# Mutating a minibinder against an HxlR family regulator

The binder covers a mixed surface of helices, strands and loops on a DNA-binding HxlR family transcriptional regulator from Methanococcus maripaludis. Aromatic and aliphatic side chains lie there among serines, a histidine and several lysines.

Target sequence: MVTRVLFKKHVREVLELLGKHEELYFSEISELLGVHQGSLSRVMKELTDEKFIEKRKEEKDVALPKAYYALTKIGKTALDIYDIVNKMEKMQKEL

Starting 91-residue minibinder: QSPIQRGRYVVRRGNRLVEIEFEGSFDSMEELIDHVEREVLARASGDEADAVREMLAFMRRARREGYSPKRVLDYLADQALEVEMEAAAEQ

Backbone model:
């Protein structure tokens, strides 16, 4: 279920970070969020399987090649859902 | 040069994954390798000790090639993700 995934632990943080930076290595995501790599790897797998993010490989020949992660169209659309959540929370606060 | 760096290495052994984790601040590959030998390998046994020895062999090759500790540790973290994703896909 798309909506269930979006509210799992760390998911919003990852998607928002990728929205801000366009593409990042896994190690950069872990570093910037301060999330344990083992916990983050399970999140990254689920987001990849559900098509919120995609893996991109380095195209140039390097001795230690790494993969980038970026939002798909679905992942970018998920950011709009978080904006709606923010608006709802603001409405609640003003009551 | 004070930042805490995190090391993570994951390999498959039979039908399970062996995971090695450690932390430290490393200014050179020599410091990284010494730390792993003294603090990680010394505390490991069985499949974990074998995994640490494989990681050390890789680190010694990376040192010969002139890579920094950060570059090596970032690469291992990215490879650990790949190993975990591949293992899950086989189910």
């Amino acid at each position: 279920m798309v909506t269930r995934v979006l509210f799992k632990k760390h998911v919003r943080e990852v998607l928002e970070l990728l929205g801000k930076h366009e593409e990042l290595y896994f190690s950069e995501i872990s570093e910037l969020l301060g999330v344990h790599q083992g916990s983050l790897s399970r999140v990254m797998k689920e987001l990849t399987d559900e098509k919120f993010i995609e893996k991109r490989k380095e195209e140039k020949d390097v001795a230690l090649p790494k993969a980038y992660y970026a939002l798909t169209k679905i992942g970018k659309t998920a950011l709009d859902i978080y904006d709606i959540v923010n608006k709802m929370e603001k409405m609640q606060k003003e009551l | 040069q004070s930042p805490i760096q995190r090391g993570r290495y994951v390999v498959r052994r039979g039908n399970r994954l062996v995971e090695i984790e450690f932390e430290g601040s490393f200014d050179s590959m020599e410091e990284l390798i010494d730390h792993v030998e003294r603090e990680v390998l010394a505390r490991a046994s069985g499949d974990e000790a074998d995994a640490v020895r494989e990681m050390l062999a890789f680190m010694r090759r990376a040192r010969r090639e002139g890579y920094s500790p950060k570059r090596v540790l970032d690469y291992l973290a990215d490879q650990a993700l790949e190993v975990e994703m591949e293992a899950a896909a086989e189910q």

All structures and effects described here come from computation, not experiment. Each mutant is compared with its parent, the best design up to that point, and every mutation is in the binder.

## Mutant 1

Arg8 to Lys in strand 1, Tyr67 to Met in a loop and Glu84 to Leu in helix 3 together score below the starting design. They keep a positive charge but remove an aromatic ring and an acid. Neither design can be placed reliably on the target, so contacts cannot explain the difference.

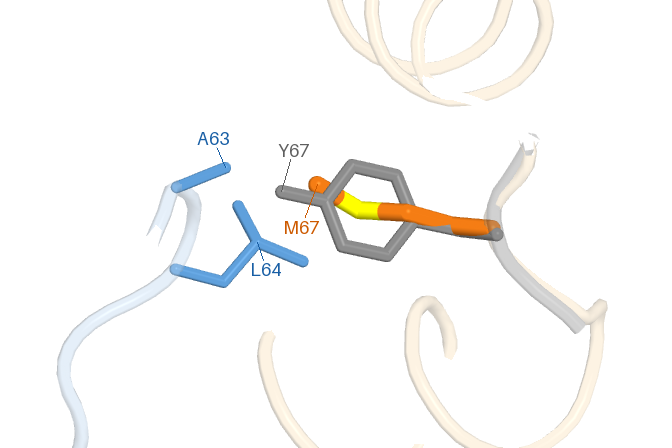
Tyr67 to Met, with the old side chain gray, the new one orange, and target Ala63 and Leu64 blue. In every panel, a dashed line is a polar contact in that particular model; the description keeps to bonds found in a majority of the models.

## Mutant 2

With Asp78 to Ser in helix 3, predicted affinity falls. A small hydroxyl replaces a carboxylate, which may matter against a lysine-bearing surface, but the binding mode remains uncertain.

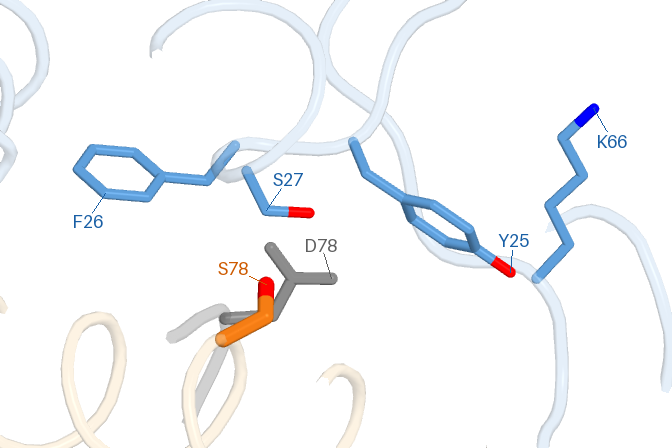
Asp78 to Ser, with target Tyr25, Phe26, Ser27 and Lys66.

## Mutant 3

Ala77 to Met, also in helix 3, is predicted to impair binding. The mutation adds nonpolar bulk, but there is no dependable model of the complex to show why that is unfavorable.

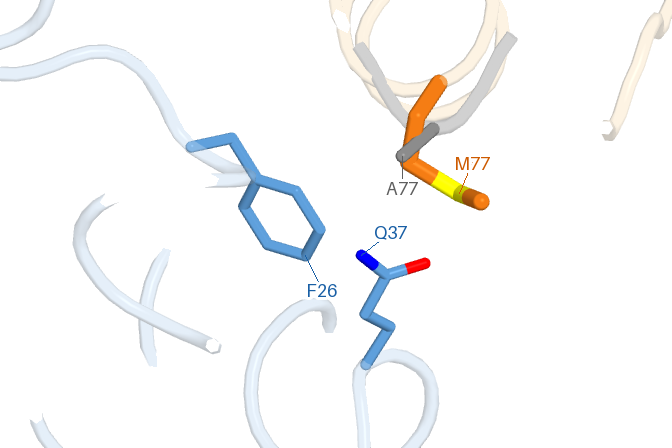
Ala77 to Met, with target Phe26 and Gln37.

## Mutant 4

Arg8 to Gln in strand 1, Glu19 to Arg in strand 2 and Phe58 to Ser in helix 2 give a mutant predicted to bind more weakly. Charges change and a large hydrophobic group disappears, with no reliable contacts to separate the effects. The starting design remains the parent.

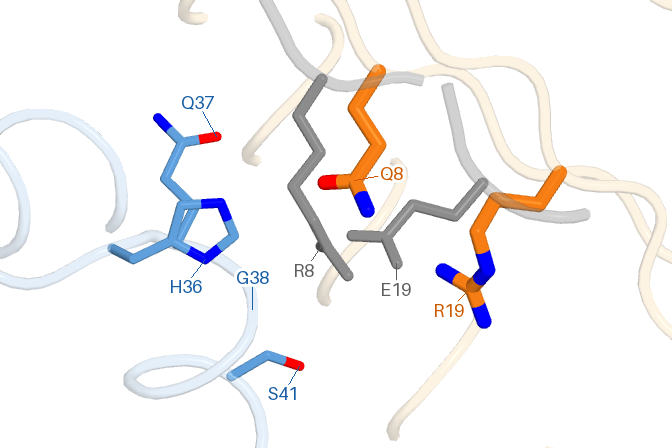
Arg8 to Gln and Glu19 to Arg, with target His36, Gln37, Gly38 and Ser41.

## Mutant 5

When helix 3 receives Leu81 to Ala, Ala88 to Glu and Ala89 to Glu, predicted affinity rises. The binder now takes a well-defined position. Its Ala81 rests against target Phe26, Glu88 forms a salt bridge with target Arg42, and both new glutamates touch target Lys45, although Glu89 also lies near the like charge of target Asp49.

The smaller alanine may let the helix sit closer while the acids complement the basic surface, but no mutation is tested alone. All three are carried forward.

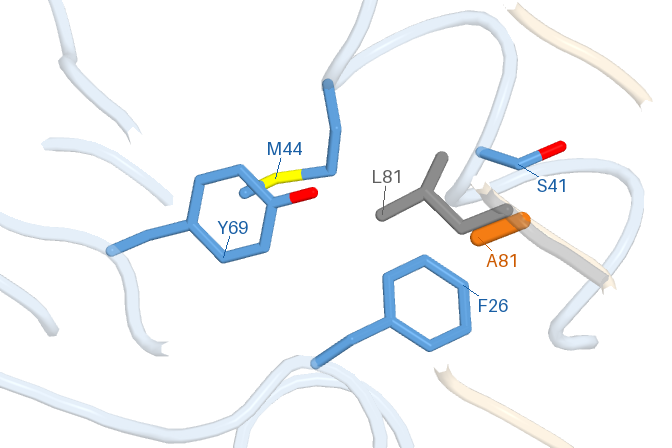
Leu81 to Ala, with target Phe26, Ser41, Met44 and Tyr69.

## Mutant 6

Glu21 to Gln in strand 2, with Ala81 to Gly and Glu89 to Asp in helix 3, scores far below the parent. The original residues hydrogen-bond to target His36, touch Phe26 and lie along Lys45, respectively, whereas the mutant has no clear placement. Glycine removes the methyl group facing target Phe26 and tends to loosen helices, though any of the three changes could contribute.

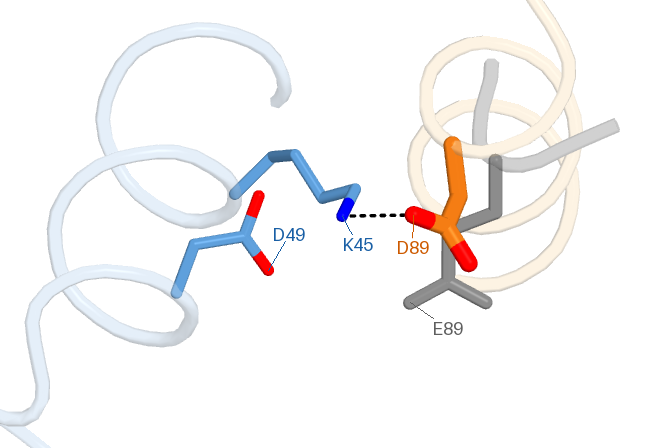
Glu89 to Asp, with target Lys45 and Asp49.

## Mutant 7

Glu88 to Asp in helix 3 leaves predicted affinity about the same. The shorter acid loses the salt bridge with target Arg42 but still touches Lys45, suggesting that this bridge adds little. The parent keeps Glu88.

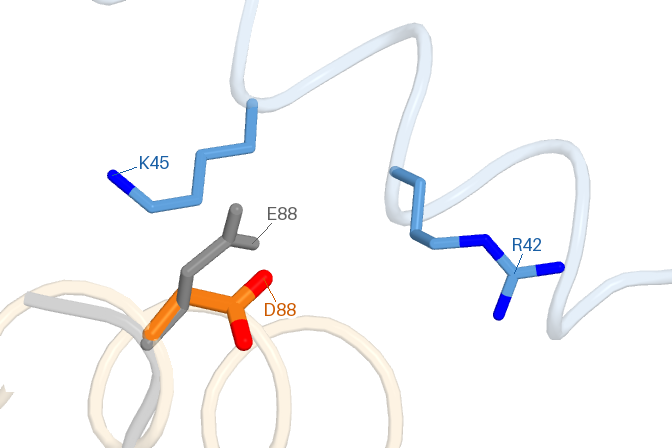
Glu88 to Asp, with target Arg42 and Lys45.

## Mutant 8

Tyr67 to Gln in the loop, combined with Ala81 to Ile and Met85 to Phe in helix 3, is predicted to impair binding. In the parent, Tyr67 hydrogen-bonds to target Asp61 and covers Ala63 and Leu64, Ala81 meets target Phe26, and Met85 nestles among target Ser41, Met44 and Lys45. The mutant's position is unresolved. Bulkier shapes may crowd the helix interface, or the missing ring may matter.

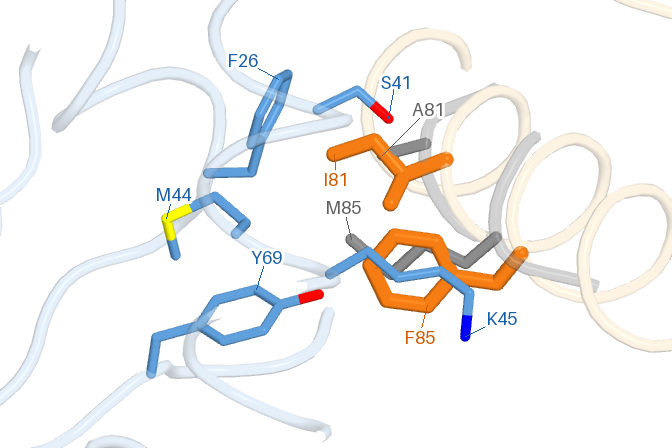
Met85 to Phe and Ala81 to Ile, with target Phe26, Ser41, Met44, Lys45 and Tyr69.

## Mutant 9

Met85 to Gly in helix 3 makes predicted affinity fall sharply. The side chain that lies against target Ser41, Met44 and Lys45 is gone, and the complex is no longer well defined. Lost packing and a more flexible helix are both plausible causes.

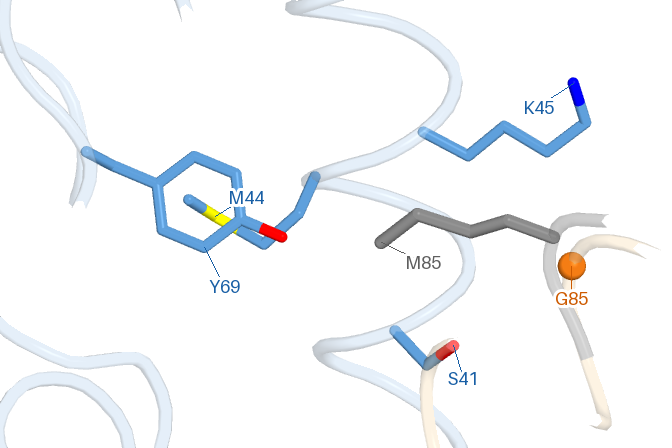
Met85 to Gly, with target Ser41, Met44, Lys45 and Tyr69.

## Mutant 10

Met85 to Asp scores far below the parent. An acid might seem suited to nearby target Lys45, yet no reliable binding mode emerges. A short, charged side chain probably cannot replace methionine's nonpolar contact with target Met44.

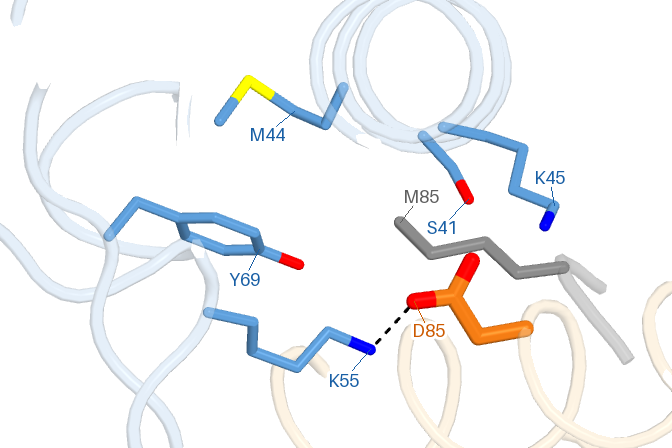
Met85 to Asp, with target Ser41, Met44, Lys45, Lys55 and Tyr69.

## Mutant 11

The Met85 to Arg mutant is predicted to bind much more weakly. Arginine has length but brings positive charge toward target Lys45, and the placement is again uncertain. With glycine and both charges faring badly, the site appears to need an uncharged, hydrophobic side chain.

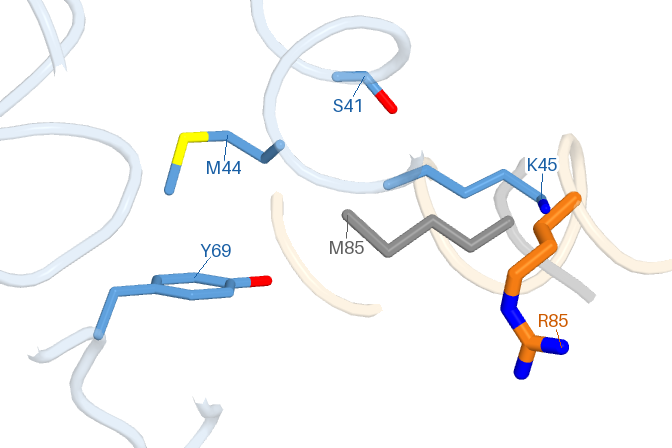
Met85 to Arg, with target Ser41, Met44, Lys45 and Tyr69.

## Mutant 12

Arg61 to Trp in helix 2 is predicted to improve binding. Arginine makes no consistent target contact, whereas tryptophan lies against Ala63 and Leu64 in a target loop, where its broad ring probably shields nonpolar surface. Elsewhere, binder Glu21 gains packing against target His36, while binder Tyr67 and Asp74 lose packing against target Ala63 and Ser27, respectively. This mutant becomes the parent.

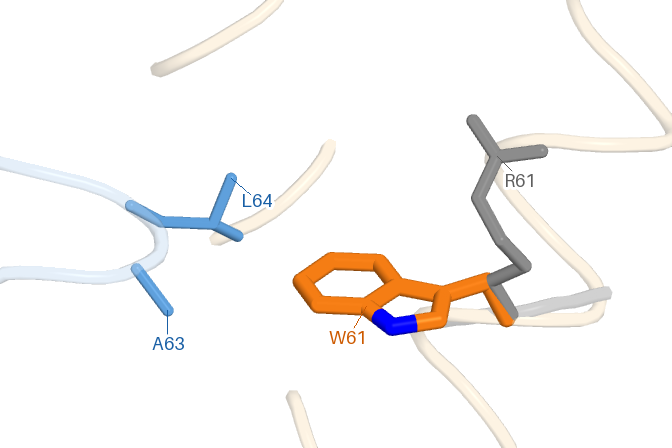
Arg61 to Trp, with target Ala63 and Leu64.

## Mutant 13

Asp78 to Ser, now in the Trp61 parent, causes a large fall in predicted affinity. The helix 3 aspartate forms a salt bridge with target Lys55 that neutral serine cannot make, and the mutant lacks a dependable placement. Together with mutant 2, this suggests that the negative charge matters.

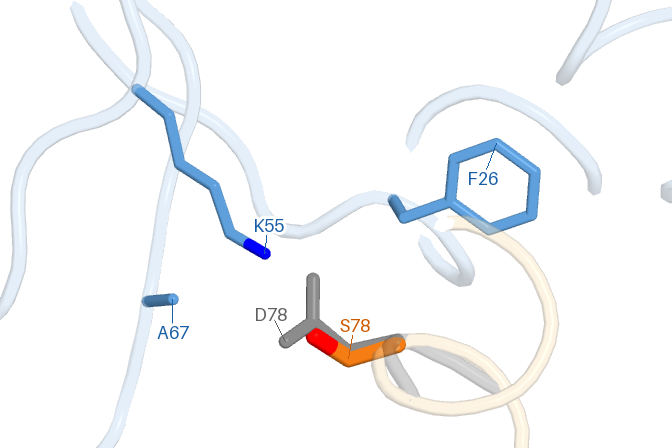
Asp78 to Ser laid onto the earlier design's pose, with target Phe26, Lys55 and Ala67.

## Mutant 14

Asp78 to His, Glu82 to Tyr and Glu84 to Ile, all in helix 3, are predicted to impair binding severely. The parent's Asp78 and Glu82 both pair with target Lys55, and its Glu84 hydrogen-bonds to target Ser41. Without these acids the binding mode is unclear, plausibly through lost polar complementarity, although the individual effects cannot be separated here.

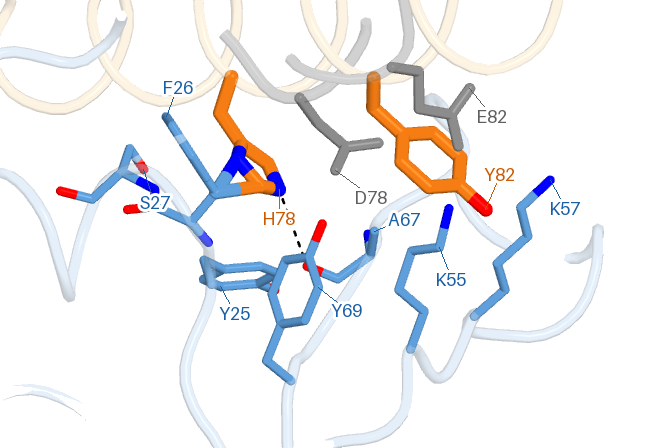
Asp78 to His and Glu82 to Tyr, with target residues including Phe26, Lys55, Lys57 and Tyr69.

## Mutant 15

Asp50 to Glu in helix 2 scores about level with the parent. Neither acid consistently reaches the target, and binder Arg71 loses its packing against target Leu64 at no evident cost. The mutation is not retained.

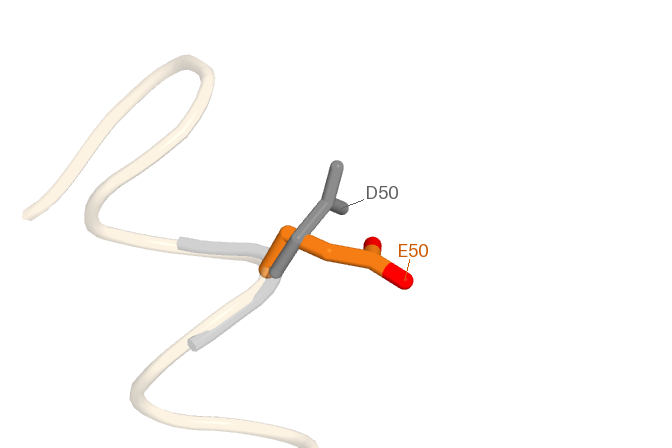
Asp50 to Glu, with no target residue close enough to draw.

## Mutant 16

With Glu82 to Ala, Met85 to Leu and Glu88 to Asp in helix 3, predicted affinity falls steeply. The complex becomes poorly defined. Alanine cannot keep the salt bridge to target Lys55, and branched leucine may fit target Ser41, Met44 and Lys45 less well than flexible methionine. Since Asp88 is tolerated in mutant 7, the other two changes are likelier causes.

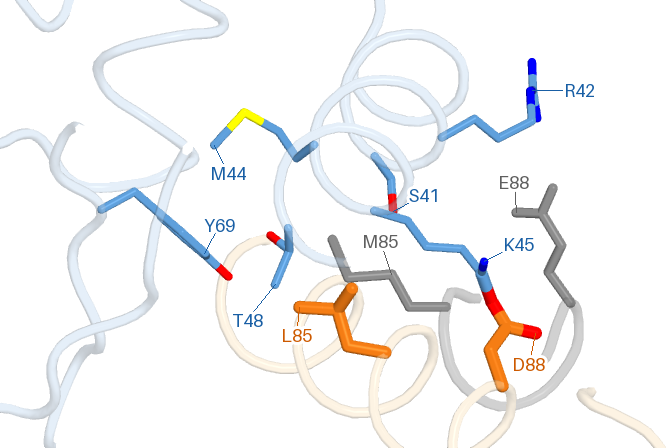
Met85 to Leu and Glu88 to Asp, with target residues including Ser41, Arg42, Met44 and Lys45.

## Mutant 17

Glu21 to Gln in strand 2, on its own, scores far below the parent. Glutamate hydrogen-bonds to target His36 and lies against it, while the similarly sized glutamine only grazes it, suggesting that the carboxylate is important. Binder Asp78 also loses its bridge to target Lys55. New contacts from binder Lys70, Asp74 and Tyr75 to target Glu31, Ser27 and Pro65, respectively, do not compensate.

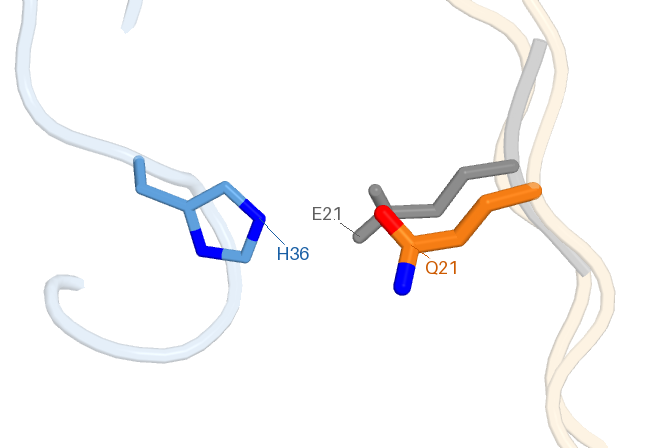
Glu21 to Gln, with target His36.

## Mutant 18

Val11 to Ile in strand 1, Ser68 to Thr in the loop and Arg71 to Glu in helix 3 give a mutant predicted to bind much more tightly. Positions 11 and 68 make no persistent target contact before or after. Binder Arg71 bridges to target Asp61 and hydrogen-bonds to the Leu64 backbone, but also presses against the like-charged target Lys66. Its replacement only brushes Leu64.

Binder Asp74 gains a hydrogen bond to target Tyr25, Tyr67 takes over from Trp61 against target Ala63, and Asp78 loses its bridge to target Lys55. Relief of repulsion may allow this rearrangement, but no variant isolates Glu71. All three mutations are kept.

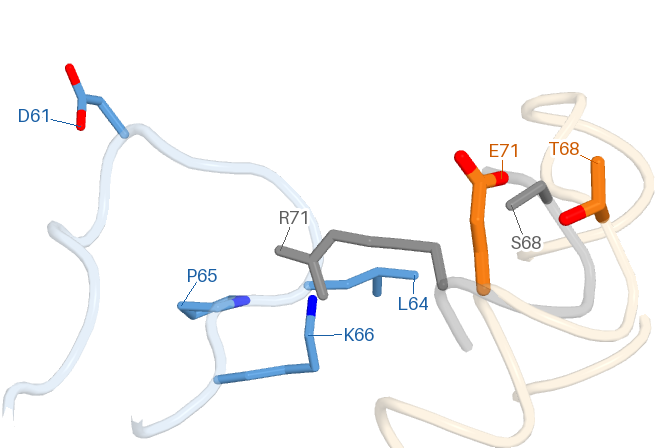
Arg71 to Glu and Ser68 to Thr, with target Asp61, Leu64, Pro65 and Lys66.

## The resulting design and the target's preferences

Mutant 18, which also carries the mutations of mutants 5 and 12, is the best design and scores far above the start.

Final sequence: QSPIQRGRYVIRRGNRLVEIEFEGSFDSMEELIDHVEREVLARASGDEADAVREMLAFMRWARREGYTPKEVLDYLADQAAEVEMEAEEEQ

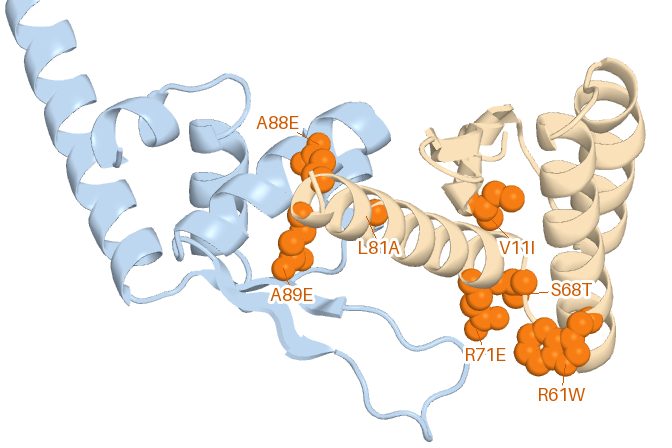
The whole final complex, with the target pale blue, the binder pale orange and side chains that differ from the start as orange spheres.

The predictions favor a binder whose helix 3 combines a nonpolar center with surrounding acids. A small Ala81 faces target Phe26, and a flexible Met85 lies against target Ser41, Met44 and Lys45. In the final model, Asp78 pairs with target Lys57 and Glu82 with target Lys55, while Asp74 hydrogen-bonds to target Tyr25 and Ser27, and Glu84 to target Ser41. Beyond this core, the models favor Glu21 at target His36 and aromatic residues (Phe58, Trp61, Tyr67 and Tyr75) around target Leu64.

Positions 50 and 88 appear to accept either acid. The predictions argue against glycine or charge at 85, against neutralizing 21 or 78 and, less certainly, against bulk at 81 or positive charge beside target Lys66.